Scientist: A lysine on one of the target's loops stands out, meeting both a glutamate and a tyrosine of our 65-residue helical minibinder. The target is a carboxypeptidase-like regulatory domain-containing protein from an unclassified Sphingobacterium, possibly just one domain of it.

Target sequence: MITPITKTVGKGLLLFSLMSMSAPVALAQSQIKISGKVSSSTGEPLAGVTVQIKGVKNGTVTDGAGNYQILARDIDVLIFSLVGKEKAEVQVNKKDHINLVLQESSSLIDEVVVVGYGTQKKK

Starting binder: SKLEKLKKIMKVMEEMQEQYEYFMEALEFKLEEGDEDFDAEKMMKNFSKNMASYLEEKLEEILSQ

Predicted complex (target, then binder):
């Protein structure tokens, strides 16, 4: 009397496999493991920095030594943010090791100005 | 003035809310990904300490004028 549940799980797995097969040629871009260290302007490692890929739900957080690892494509843009620091955007561009220094945010400045690859990204 | 100080405090709160959203999205992704090797409790404690320290620093700066 256990047949209905087993059948449902099996169908879900088969559909997932078929979708994977139909996409390999169109998505032949490989992700690379990018690692690095985020530090303050005084050279201290910054823990708890959020590292996200622009435009997708994918991210990680730096550890107590300021280190992070994230899987991304060479065309992706990484966004680094921490409260009280200027937000930074960095294009991967075939780099597998990206170290970054986050600058202090001025308490009187309301805007974050980030210049990475492509100068049109402010709007 | 007291109104200017209030506006500055409100901007600090807005910044903290934005950071909370970024942090929660990244944490949620790591949990969905199945990377349970990450110590989520430790990261949440660190995040809370960072936010409390930032708020305290900014309030002292704003209210000391």
């Amino acid at each position: 009397m256990i047949t209905p549940i087993t059948k449902t799980v099996g169908k879900g797995l088969l559909l997932f496999s078929l979708m994977s097969m139909s996409a390999p040629v169109a998505l032949a871009q490989s992700q690379i493991k990018i690692s690095g260290k985020v530090s303050s302007s005084t050279g201290e490692p910054l823990a708890g920095v959020t590292v996200q890929i622009k435009g997708v739900k994918n991210g990680t957080v730096t550890d107590g030594a300021g280190n992070y690892q994230i899987l991304a494509r060479d065309i992706d843009v990484l966004i680094f943010s921490l409260v009280g620091k200027e937000k930074a955007e960095v294009q991967v561009n075939k780099k597998d090791h990206i170290n970054l220094v986050l600058q202090e945010s001025s308490s009187l400045i309301d805007e974050v100005v980030v210049v990475g690859y492509g100068t049109q990204k402010k709007k | 003035s007291k109104l200017e100080k209030l506006k500055k405090i409100m901007k600090v709160m807005e910044e903290m809310q934005e950071q909370y959203e970024y942090f929660m999205e990244a944490l949620e992704f790591k949990l969905e990904e199945g990377d349970e090797d990450f110590d989520a409790e430790k990261m949440m404690k660190n995040f809370s300490k960072n936010m409390a320290s930032y708020l305290e620093e900014k309030l002292e700066e704003i209210l000391s004028q």

Colleague: That is target K87. The binder's first helix runs from there across T50 and Q52 to the target's K57 to V61 stretch, while the second touches target D63, V83 and G84. Every structure and outcome here is a computed prediction, untested by experiment.

Scientist: The first candidate combines F23W and A26K in the binder's first helix. F23 rests on target V61, and A26 on target G59 and T60. True or false: predicted binding changes very little.

Colleague: False; it deteriorates, and no reliable bound arrangement emerges. Lysine may be too long to lie against that strand, but I cannot separate its effect from the tryptophan's.

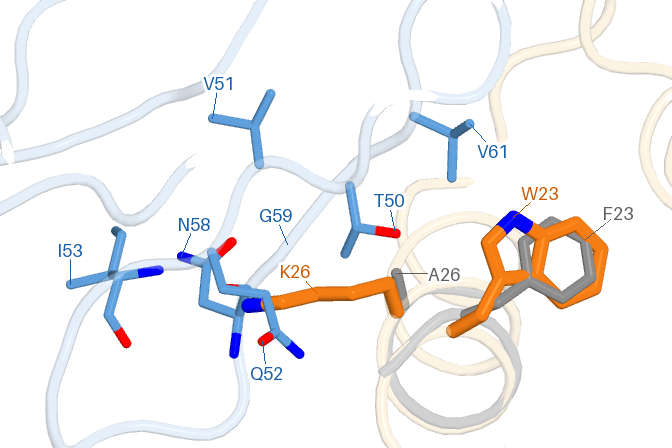
A26K and F23W laid onto the earlier pose, with old side chains gray, new ones orange, and target residues including T50, G59 and V61 blue. Each close-up shows one of several predicted models, with close polar atoms joined by dashes; the discussion ignores those that don't recur across predictions.

Scientist: Next come Y22S and K30Y. Y22 touches target T50, S81 and K87, hydrogen bonding to the lysine, and K30 lies against target T60. Is predicted binding up, down, or flat?

Colleague: Down, and the binder cannot be placed with confidence. Serine may leave too much surface uncovered, though K30Y could also be responsible. We keep the starting design.

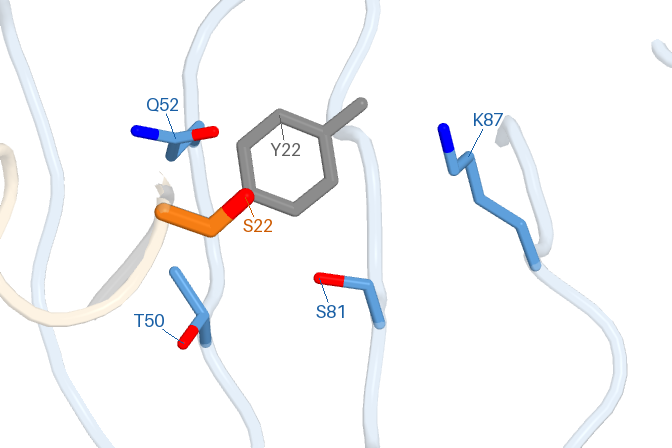
Y22S laid onto the earlier pose, beside target T50, Q52, S81 and K87.

Scientist: With A26V alone, replacing the alanine against target G59 and T60, is the binder expected to become less sticky?

Colleague: No, stickier, so A26V is carried forward. Valine keeps those contacts and adds target T50 and Q52. The pose shifts, parting binder Q19, F23 and M43 from target S81, V61 and D63 respectively. A compact branched side chain probably fills the space over the glycine, which has no side chain of its own.

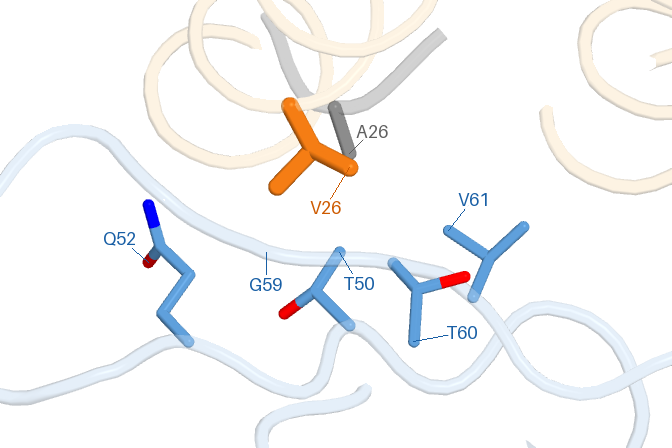
A26V among target T50, Q52, G59, T60 and V61.

Scientist: A turn farther along, binder F29 leans on target K57 and N58. Is the F29W candidate predicted to bind worse than the best design so far?

Colleague: Yes, worse. Tryptophan also reaches target Q52 and G59, and binder Q19 gains a hydrogen bond to the backbone of target S81. But the pose moves, so perhaps accommodating the larger ring costs more than the added contacts repay.

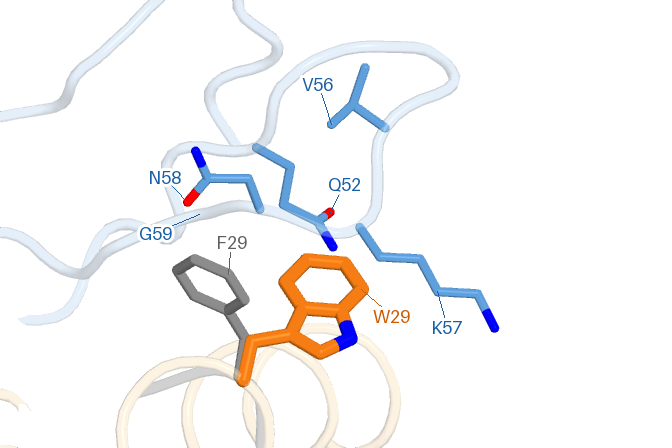
F29W beside target Q52, K57, N58 and G59.

Scientist: L55, in the binder's second helix, has no lasting contact with the target. Going by predicted binding, would I regret ordering L55F?

Colleague: Probably; it gets worse. Phenylalanine makes no lasting contact either, so the interface offers no explanation. Leucine stays.

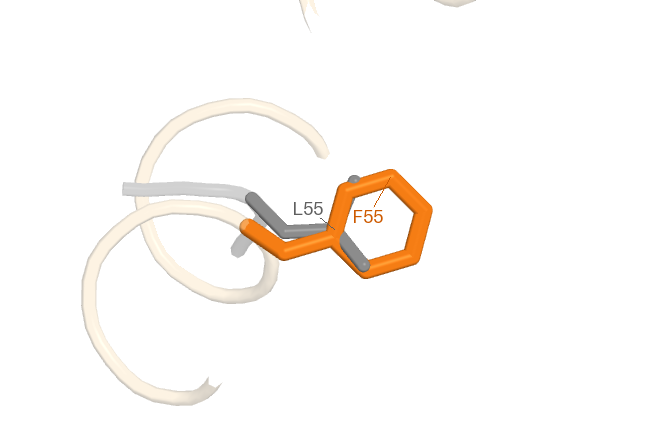
L55F, with no target residue near enough to draw.

Scientist: V12, in the binder's first helix, also sits off the interface. True or false: V12A makes very little difference to computed binding.

Colleague: False; it improves, and V12A is kept. Alanine stays clear of the target, but binder Q19 now settles against target S81 and hydrogen bonds to its backbone. Alanine favors helices more than valine does, so the benefit may come indirectly through a steadier helix.

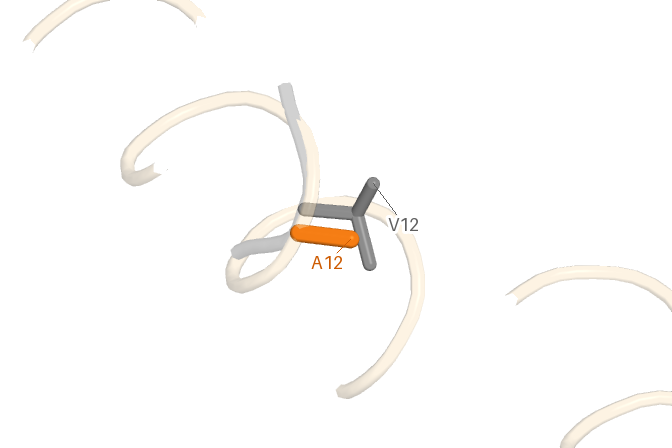
V12A, with no target residue close enough to show.

Scientist: Besides that hydrogen bond, binder Q19 nestles against target S81, L82 and V83. Up, down, or flat: modelled binding after Q19D?

Colleague: Down, by a lot. Aspartate hydrogen bonds to target S81 and the V83 backbone and forms a salt bridge with target K87. However, close packing with S81 and L82 goes, as does binder Y22's hydrogen bond to K87. A shorter, charged side chain may pay more to shed its water than those new bonds return.

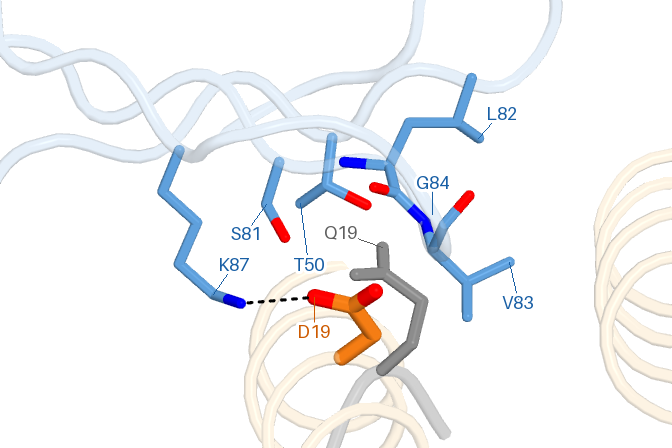
Q19D beside target S81, L82, V83 and K87.

Scientist: Binder E15 only grazes target V83. Does E15Q make the binder less sticky in the prediction?

Colleague: No, it becomes stickier, and E15Q joins the best design so far. Glutamine still just grazes V83, but binder Q19 gains a hydrogen bond to the backbone of target L82. Removing a nearby negative charge may help the helix settle against this loop.

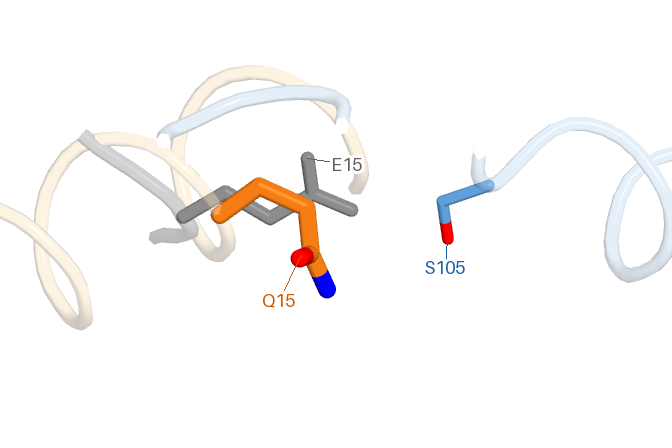
E15Q with target S105.

Scientist: Binder F29 now covers target K57, N58 and G59. Is F29H computed to be worse at binding?

Colleague: Yes, far worse. Histidine hydrogen bonds to target N58 and the K57 backbone, but stays snug only against N58. Those bonds seem a poor exchange for phenylalanine's broad nonpolar face.

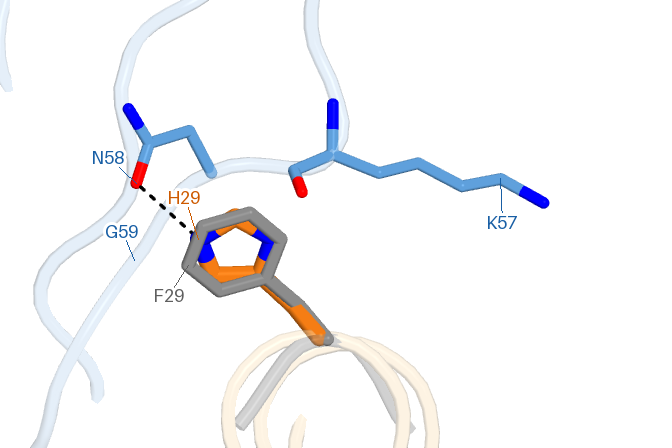
F29H beside target K57, N58 and G59.

Scientist: F29T replaces the same ring over target K57 to G59. Is that a substitution I'd regret ordering?

Colleague: Probably; predicted binding falls steeply. Threonine merely brushes target K57 and N58, and although binder K30 regains contact with target T60, that does not compensate. Threonine is likely too short to cover the patch.

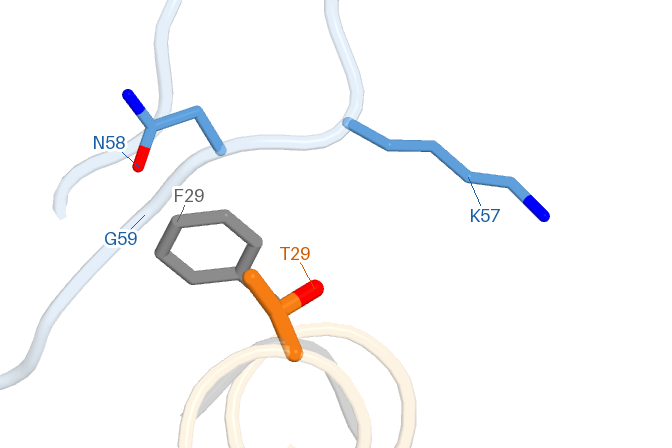
F29T beside target K57, N58 and G59.

Scientist: Now take F29Y at that patch together with M51R, where the second helix's methionine lies against target V83. True or false: expected binding hardly moves.

Colleague: False; it deteriorates sharply, with no dependable placement of the binder. Arginine would put a charge against a nonpolar valine, and tyrosine's hydroxyl might fit poorly, but neither substitution is isolated here.

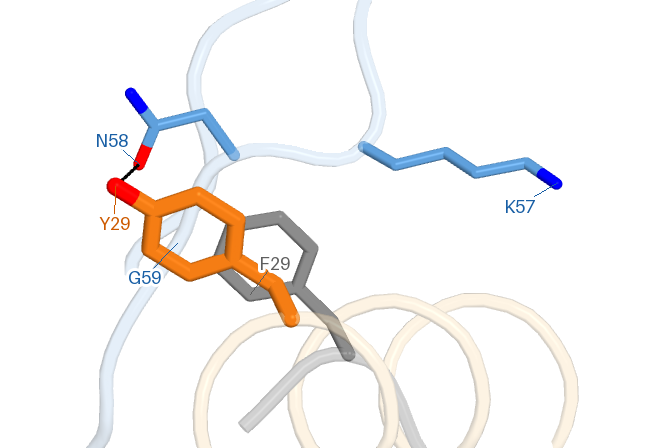
F29Y with target K57, N58 and G59.

Scientist: Another candidate pairs E4L with Y22I. Binder E4 has no persistent target contact, while Y22 touches target S81 and K87 and hydrogen bonds to the latter. Does predicted binding go up, go down, or stay flat?

Colleague: Up, and both are carried forward. L4 remains off the interface, while I22 rests on target T50. The tyrosine's hydrogen bond goes, along with binder Q19's bonds to the backbone of target S81, L82 and V83. Nonpolar packing, which the earlier serine could scarcely offer, may outweigh those losses, though E4L could contribute too.

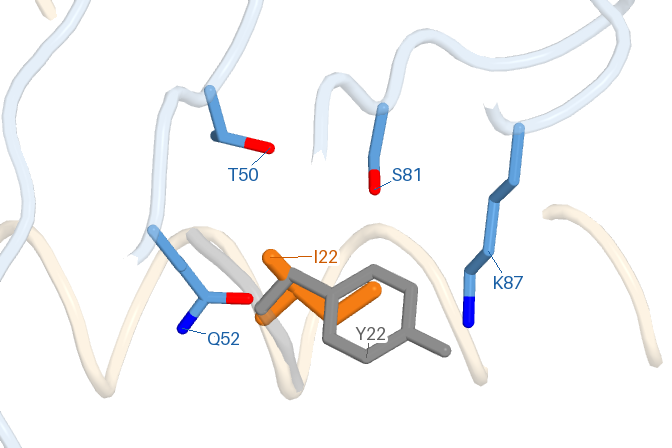
Y22I among target T50, Q52, S81 and K87.

Scientist: K42, in the binder's second helix, makes no regular contact with the target. With K42G, is the binder modelled as less sticky?

Colleague: No, about equally sticky. Glycine does not engage the target either, and its tendency to loosen helices has no evident cost here. The best design so far keeps K42.

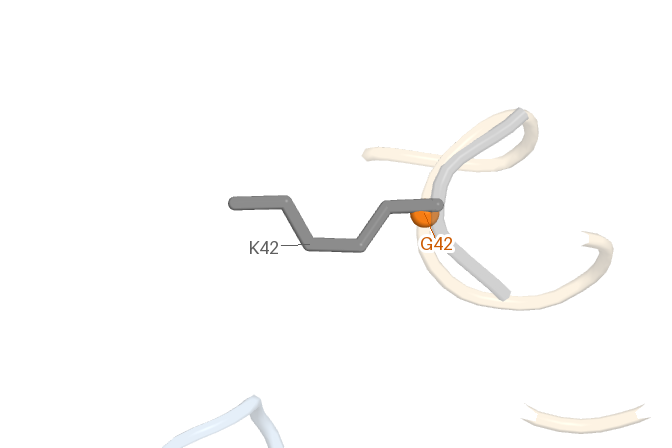
K42G, with no target residue within drawing range.

Scientist: Consider F29M with M43F. F29 spans target K57 to G59, and M43 currently touches target V61. Is this candidate predicted to bind worse?

Colleague: Yes, much worse. F43 touches target T50 as well as V61, and binder Q19 regains its bond to the target V83 backbone. M29 holds target K57 and N58, but both it and binder V26 lose target G59. Uncovering that glycine may matter, although either substitution could be at fault.

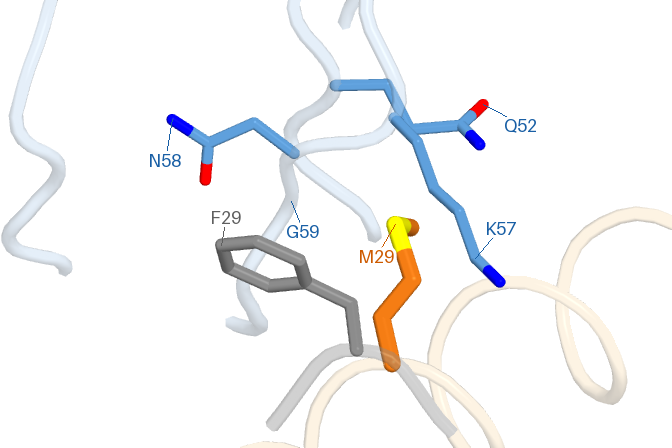
F29M beside target Q52, K57, N58 and G59.

Scientist: N50, in the binder's second helix, hydrogen bonds to the backbone of target A47 and sits against target L82. Would I regret ordering N50D?

Colleague: Probably; computed binding gets far worse. Aspartate loses both interactions and only skims target A47 and G48. Asparagine's amide can donate a hydrogen bond to a backbone carbonyl, whereas charged aspartate cannot, which plausibly explains the difference.

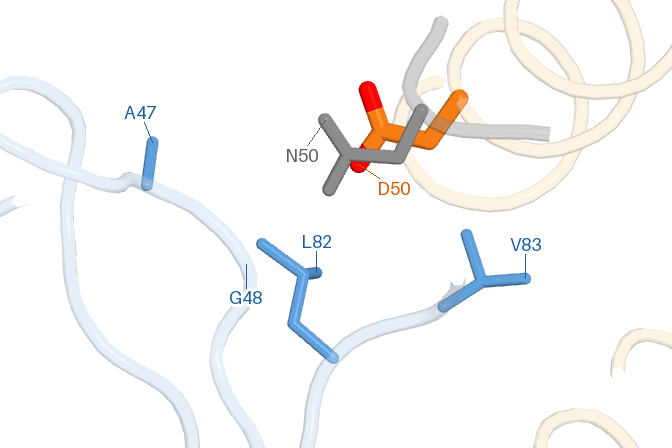
N50D beside target A47, G48, L82 and V83.

Scientist: A turn earlier, binder N46 lightly brushes target A47, G48 and T62. Up, down, or flat: expected binding after N46A?

Colleague: Down. Alanine brushes only G48. Binder F23 and F38 pick up contacts with target T50 and V61 respectively, but binder E25 loses its hydrogen bond to target Q52. The asparagine may help seat the binder despite its light touch.

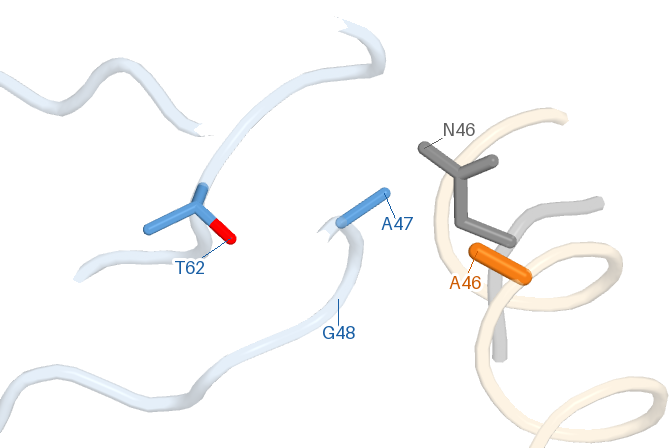
N46A beside target A47, G48 and T62.

Scientist: Which design comes out best overall?

Colleague: The one carrying E4L, V12A, E15Q, Y22I and A26V. It is predicted to bind far better than the starting design, with a confidently modelled interface.

Final binder: SKLLKLKKIMKAMEQMQEQYEIFMEVLEFKLEEGDEDFDAEKMMKNFSKNMASYLEEKLEEILSQ

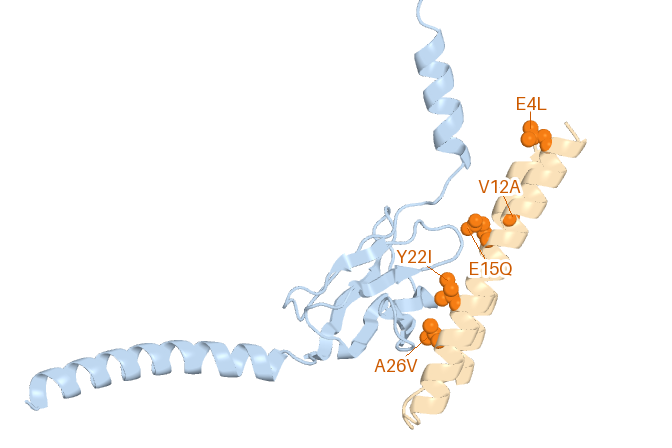
The whole final complex, with the target pale blue, the binder pale orange, and side chains that differ from the start as orange spheres.

Scientist: So what does this target want from a binder?

Colleague: The predictions favor closely fitted nonpolar side chains along the first helix: valine at 26 over target T50, Q52, G59 and T60, and phenylalanine at 29 across target K57 to G59. Isoleucine at 22 suits target T50, though its benefit is seen only alongside E4L.

Near the target's A47 and its L82 to V83 loop, they favor neutral amides, with glutamine at binder positions 15 and 19 and asparagine at 46 and 50. Alanine is preferred at 12, away from the interface.

Around these, binder E18 and E32 form salt bridges with target K87 and K57 respectively, and binder E25 hydrogen bonds to target Q52. Binder M43 covers target V61, while binder M51 and Y54 cover target V83. None of these is varied alone, so their preferences are less certain.

The predictions argue against aspartate at 19 or 50, phenylalanine at 55, and a larger, smaller or more polar replacement for F29. They also caution against giving up snug packing at 19 or 29 merely to add a hydrogen bond or salt bridge.